User: The target is a GPW/gp25 family protein from Jatrophihabitans sp.

Target sequence: EDLDRSIRMVLLTAPGERLMRPDFGCRIWDLLFEPVTGNLLGLIAEAVRDSLARWEPRIVVDDVQPVIDADDAALIRITISYRVRVTNDRRNLVYPFYVIPHEPEV

Starting binder: NEEEEEEFIEFLMEIADGIIDRLKDYLSDEMLEIMREAIEYAIKGKYKEYEKSKAKFKEHLSKKFSPKKTEDFIKLLEHIVNQLLELQ

The two are predicted to dock like this:
Amino acid sequence: EDLDRSIRMVLLTAPGERLMRPDFGCRIWDLLFEPVTGNLLGLIAEAVRDSLARWEPRIVVDDVQPVIDADDAALIRITISYRVRVTNDRRNLVYPFYVIPHEPEV
Amino acid sequence: NEEEEEEFIEFLMEIADGIIDRLKDYLSDEMLEIMREAIEYAIKGKYKEYEKSKAKFKEHLSKKFSPKKTEDFIKLLEHIVNQLLELQ
Repeated sequence: EDLDRSIRMVLLTAPGERLMRPDFGCRIWDLLFEPVTGNLLGLIAEAVRDSLARWEPRIVVDDVQPVIDADDAALIRITISYRVRVTNDRRNLVYPFYVIPHEPEV
Repeated sequence: NEEEEEEFIEFLMEIADGIIDRLKDYLSDEMLEIMREAIEYAIKGKYKEYEKSKAKFKEHLSKKFSPKKTEDFIKLLEHIVNQLLELQ
């Protein structure tokens, strides 16, 4: 569906990639190598919410809940709950984001 | 038509290049080029060539990184490919 593709495009685009719109996209790509912590999950939720609020005006984001996958610690499943502004239809999108965390020194 | 499909492929590769640019401090220029090549084959539907490029990428990664880190980069490549294909 077109909203689904638009949301995925925002999340998949790293800021600075578009010359005419250098701030378009989502800064989660700046978090790719960060340790997987509760702080990282909070930063991911903030980045996703901010980017969709800015770049997909056809929706209202109700909640962004990143969760570490139970079977793969490098996979963060981001559940995005939103409403379509015109219809007030409620939708969920699960966006997978893979990280390459810095291994802790032991 | 063919021209519209080529333009869309170029658009997808622009997105891919933005992501690849975020890896410059971690991967060699050669590894980045192999990764880009793999992505381009996948979005063009050339899956035999994609698999060959992915294996080449894994081979280069394994010379520099642990098996775990190598797998992490391969999963990232597969993720990028899957997400770009979702846009088609």

Model: All structures and binding changes here are a model's predictions of each variant's interface, not measurements.

User: What does Phe73Trp+Leu76Arg do?

Model: It is predicted to diminish binding sharply. In the starting binder's helix 4, Phe73 rests against target Phe33 and Ile100, and Leu76 against target Trp29, Leu32 and Ile100. The mutant cannot be placed reliably, so its contacts are unknown. A charge and a larger ring may suit this hydrophobic patch poorly. The starting design remains the baseline.

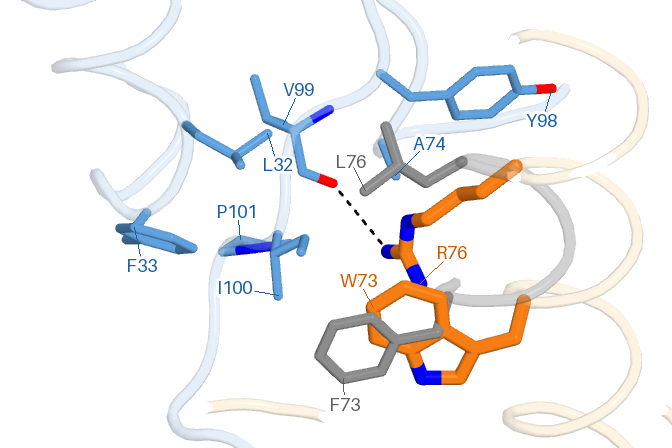
Phe73Trp+Leu76Arg near target Leu32, Phe33 and Ile100, with old side chains gray, new ones orange and target residues blue. Dashes in these pictures mark polar contacts in a single prediction; some don't hold up in repeat predictions, and the text doesn't count them.

User: What about Lys69Arg+Gln88Asn?

Model: Predicted binding is essentially unchanged, so the baseline stays. In helix 4, Arg69 lies against target Ile100 and hydrogen-bonds to the target's Pro101 backbone, just as lysine does. Either amide at the binder's end only grazes target Arg5.

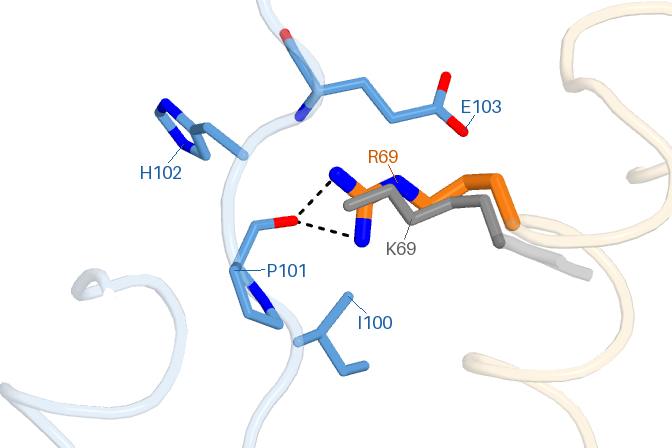
Lys69Arg beside target Ile100 and Pro101.

User: And Phe65Tyr+Leu84Met?

Model: This pair is predicted to boost binding greatly and becomes the baseline. Loop position 65 has no lasting target contact with either ring, and Met84 in helix 4 meets target Leu12 as leucine does. Elsewhere, binder Asp17 and Asp21 now reach target Arg18, with Asp21 forming a salt bridge. The substituted residues' own contacts do not explain the gain.

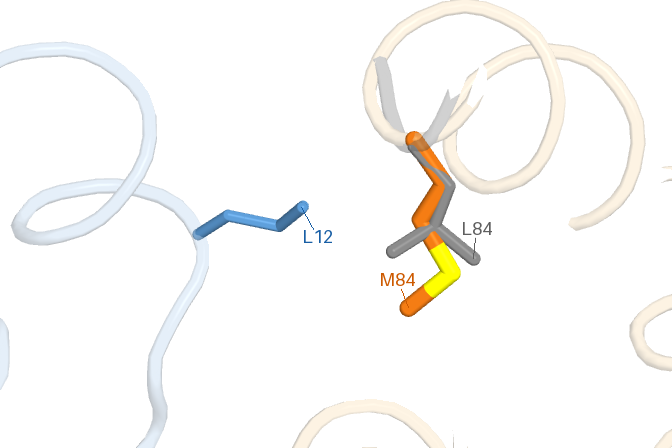
Leu84Met next to target Leu12.

User: How does Asp21Gln+Gln83Glu+Glu86Ile fare?

Model: It is predicted to boost binding, and all three substitutions carry forward. In helix 4, Glu83 turns a hydrogen bond with target Arg8 into a salt bridge. Ile86 leans on that arginine and makes a backbone hydrogen bond with target Arg5, where glutamate only brushes both. These gains plausibly outweigh losing the bridge from position 21 in helix 1 to target Arg18.

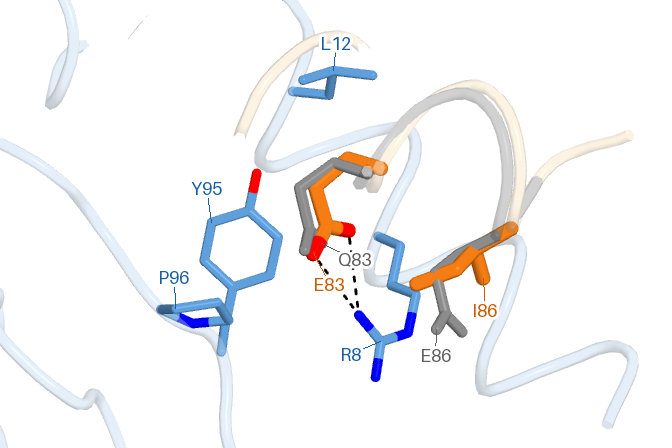
Gln83Glu+Glu86Ile with target Arg8, Leu12 and Tyr95.

User: What happens with Gly18Ala+His79Trp+Leu87Pro?

Model: Binding is predicted to diminish greatly, so the baseline holds. Ala18 in helix 1 reaches target Glu17, and Trp79 in helix 4 adds target Leu12 and Trp29. However, Pro87 loses leucine's contact with target Met9, and binder positions 86 and 87 both lose backbone hydrogen bonds with target Arg5. Proline may distort the end of helix 4, though its effect is not isolated.

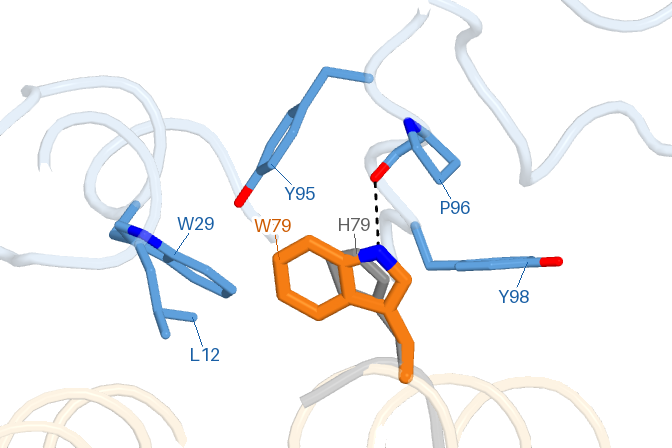
His79Trp among target Leu12, Trp29, Tyr95, Pro96 and Tyr98.

User: And Ser66Leu+Phe73Ala+Leu87Ala?

Model: This mutant is predicted to diminish binding substantially and is dropped. Ala73 no longer reaches target Phe33 or Ile100. Ala87 keeps the backbone hydrogen bond but loses packing against target Arg5 and Met9. Binder Lys69 also disengages, while loop position 66 has no stable contact either way. The small alanines probably leave too much nonpolar surface uncovered.

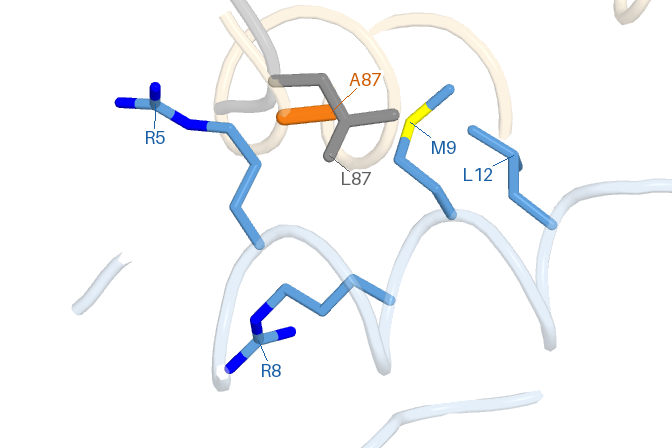
Leu87Ala facing target Arg5, Arg8, Met9 and Leu12.

User: What does Phe11Tyr+Glu83Lys+Ile86Val do?

Model: It is predicted to diminish binding steeply, leaving the baseline in place. Lys83 replaces the salt bridge to target Arg8 with a like charge, a likely penalty, and the smaller Val86 hardly reaches that arginine. Binder His79 also loses its hydrogen bond to the target's Pro96 backbone. In helix 1, Tyr11 keeps target Met9 and adds target Arg18.

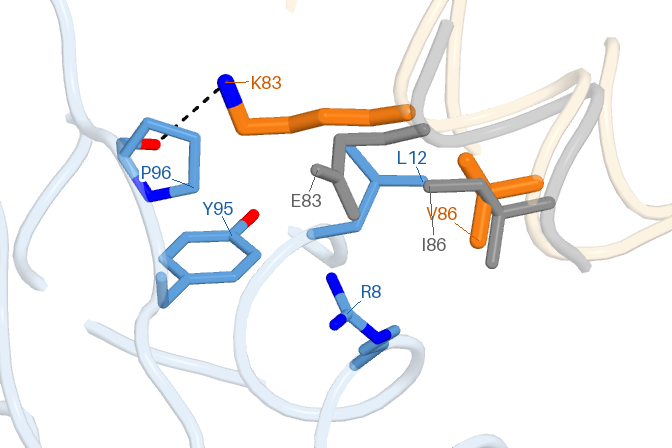
Glu83Lys+Ile86Val near target Arg8, Tyr95 and Pro96.

User: How about Asp17Ser+Leu23Gln+Glu83Asp?

Model: Together they are predicted to diminish binding markedly, and none is kept. In helix 1, Ser17 gives up the salt bridge to target Arg18, while Gln23 puts a polar amide against target Leu32 and Phe33. Asp83 retains its charge and hydrogen-bonds to target Tyr95, but seems too short to bridge to target Arg8.

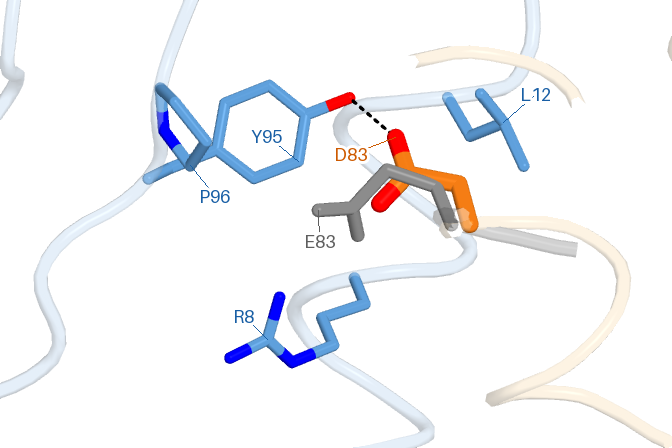
Glu83Asp with target Arg8, Leu12 and Tyr95.

User: What comes of Tyr26His+Lys69Arg?

Model: Predicted binding stays about level, and the baseline stands. His26 in helix 1 takes over tyrosine's contact with target Phe33, and Arg69 again preserves lysine's contacts with target Ile100 and Pro101.

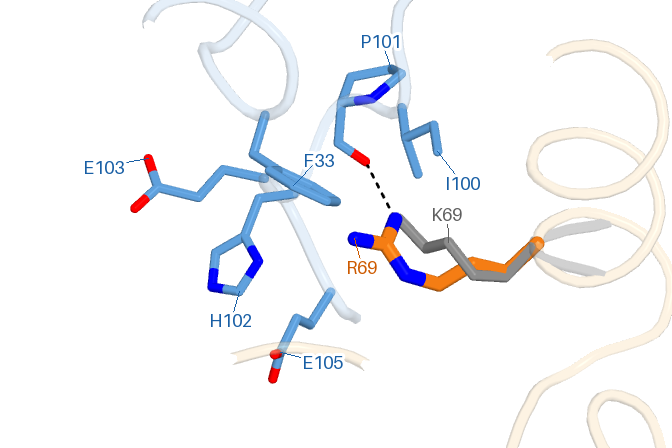
Lys69Arg near target Phe33, Ile100 and Pro101.

User: And Ile19Asn+Tyr26Met+His79Asn?

Model: This combination is predicted to diminish binding severely and is set aside. Ile19 in helix 1 nestles against target Leu12 and Trp29, which the polar Asn19 only skims. Met26 still meets target Phe33. Asn79 loses target Tyr95 but keeps target Pro96 and Tyr98. Lost hydrophobic packing at position 19 is a plausible cause.

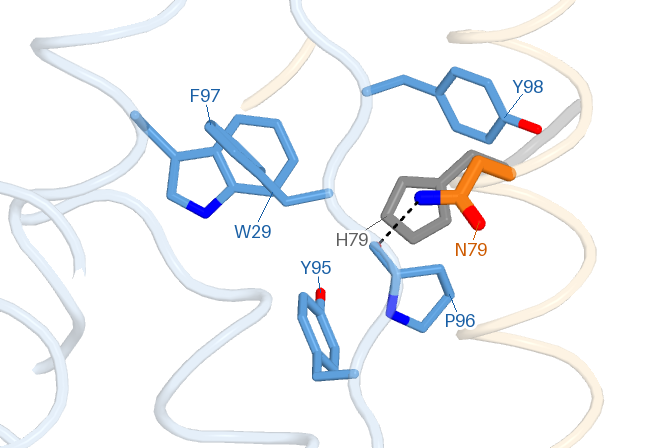
His79Asn beside target Tyr95, Pro96 and Tyr98.

User: What about Asp17Gly+Asp72Asn?

Model: The pair is predicted to diminish binding, so the baseline stays. Gly17 loses the salt bridge to target Arg18 and may make helix 1 more flexible. In helix 4, Asn72 touches target Ile100 as aspartate does, although binder Leu76 loses its contact there.

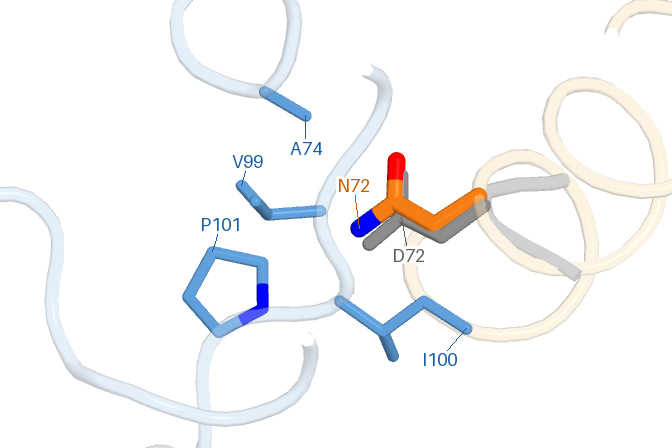
Binder Asp72Asn near target Val99, Ile100 and Pro101.

User: How does Arg22Tyr+Asp25Glu fare?

Model: Binding is predicted to diminish, and neither helix 1 substitution is kept. Arg22 forms a salt bridge with target Asp30 and a hydrogen bond to the target's Pro15 backbone. Tyr22 loses both, though it hydrogen-bonds to target Asp30 and contacts target Ala14 and Trp29. Position 25 has no persistent contact either way, so losing arginine is the likelier cause.

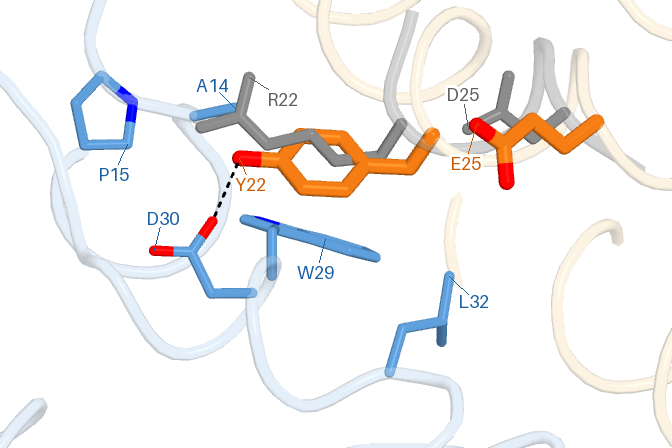
Arg22Tyr+Asp25Glu with target Pro15, Trp29 and Asp30.

User: What happens with Ser66Met+Lys69Gln+Ile80Arg?

Model: The mutant is predicted to diminish binding greatly and is discarded. Gln69 loses target Ile100 and Pro101, and Met66 in the loop gains no regular partner. In helix 4, Ile80 only grazes target Trp29, whereas Arg80 presses against target Trp29 and Leu12 and hydrogen-bonds to the latter's backbone. Binder Ile19 and Met84 both lose that leucine, suggesting that arginine disrupts the hydrophobic cluster.

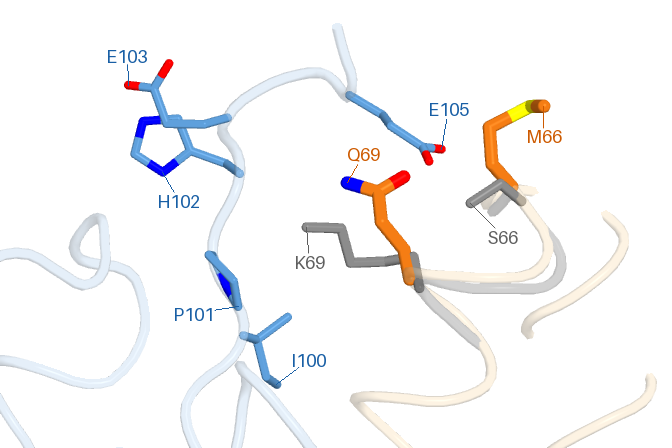
Ser66Met+Lys69Gln near target Ile100, Pro101 and Glu103.

User: And Tyr26Lys+His79Asn?

Model: These substitutions are predicted to boost binding, giving a new baseline. Lys26 maintains contact with target Phe33, presumably through its hydrocarbon stem. Asn79 gives up target Tyr95 but keeps the hydrogen bond to the target's Pro96 backbone. Binder Leu76 gains target Tyr98 and binder Glu83 gains target Pro96, perhaps reflecting a closer fit. Neither substitution alone can take the credit, but Asn79's presence here points further toward Ile19Asn as the problem in the earlier triple mutant.

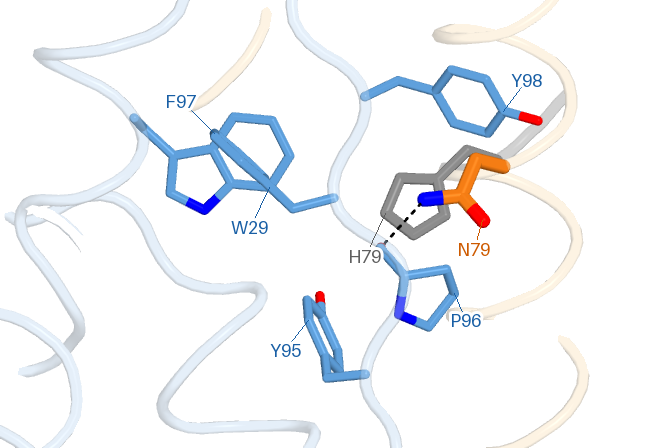
His79Asn with target Trp29, Pro96 and Tyr98.

User: What does Lys26Glu+Asp72Ser+Glu83Tyr do?

Model: It is predicted to diminish binding, so the baseline holds. Tyr83 retains its packing and hydrogen-bonds to the target's Pro96 backbone, but forfeits the salt bridge to target Arg8. Binder Lys69 also loses its hydrogen bond. These losses may outweigh any relief from Ser72 removing a negative charge near the target's own Asp72. Glu26 still touches target Phe33.

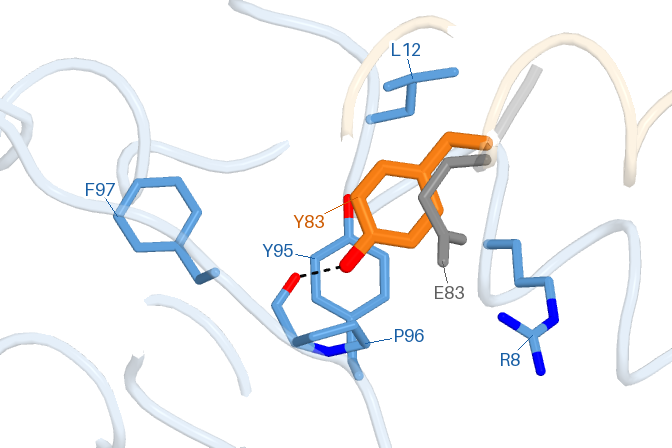
Glu83Tyr among target Arg8, Leu12, Tyr95 and Pro96.

User: How about Asp17Glu+Ile80Glu+Glu83Arg?

Model: This mutant is predicted to diminish binding sharply and is not kept. No trustworthy bound arrangement emerges, so any explanation is tentative. Arg83 reverses the charge that pairs with target Arg8, Glu80 puts an acid near target Trp29, and Glu17 lengthens the side chain that pairs with target Arg18.

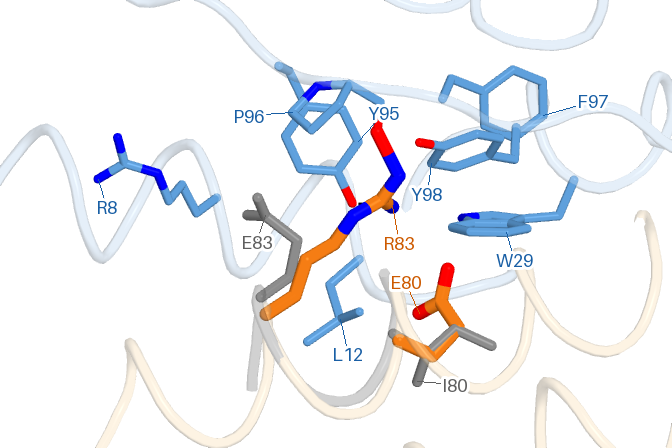
Ile80Glu+Glu83Arg near target Arg8, Leu12 and Trp29.

User: Which design comes out best?

Model: It carries Asp21Gln+Tyr26Lys+Phe65Tyr+His79Asn+Gln83Glu+Leu84Met+Glu86Ile, which together are predicted to boost binding greatly over the start, with a confidently modelled interface.

Final binder: NEEEEEEFIEFLMEIADGIIQRLKDKLSDEMLEIMREAIEYAIKGKYKEYEKSKAKFKEHLSKKYSPKKTEDFIKLLENIVNEMLILQ

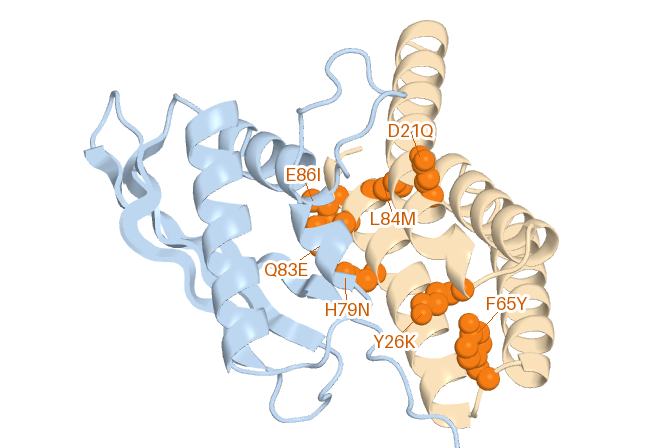
The final complex, with the target pale blue, the binder pale orange and side chains that differ from the start as orange spheres.

User: What does this target want from a binder?

Model: The predictions favor a hydrophobic face built from helices 1 and 4. Binder Ile15, Ile19 and Met84 cover target Leu12, while binder Phe8, Phe11 and Leu87 cover target Met9. Binder Leu23, Phe73 and Leu76 fill the patch formed by target Trp29, Leu32, Phe33 and Ile100.

Around that face, they favor matched charges: Asp17 for target Arg18, Arg22 for target Asp30, and Glu83 for target Arg8, with nonpolar Ile86 alongside. Exposed target backbone suits hydrogen-bond donors, namely lysine or arginine at binder position 69 and a compact residue such as asparagine at 79. Position 26 tolerates some variety.

The predictions disfavor charges at binder positions 76 and 80, polar residues at 19 and 23, alanines at 73 and 87, proline at 87, and shortening, neutralizing or reversing Glu83. Because every mutant combines substitutions, these preferences at single positions remain inferences.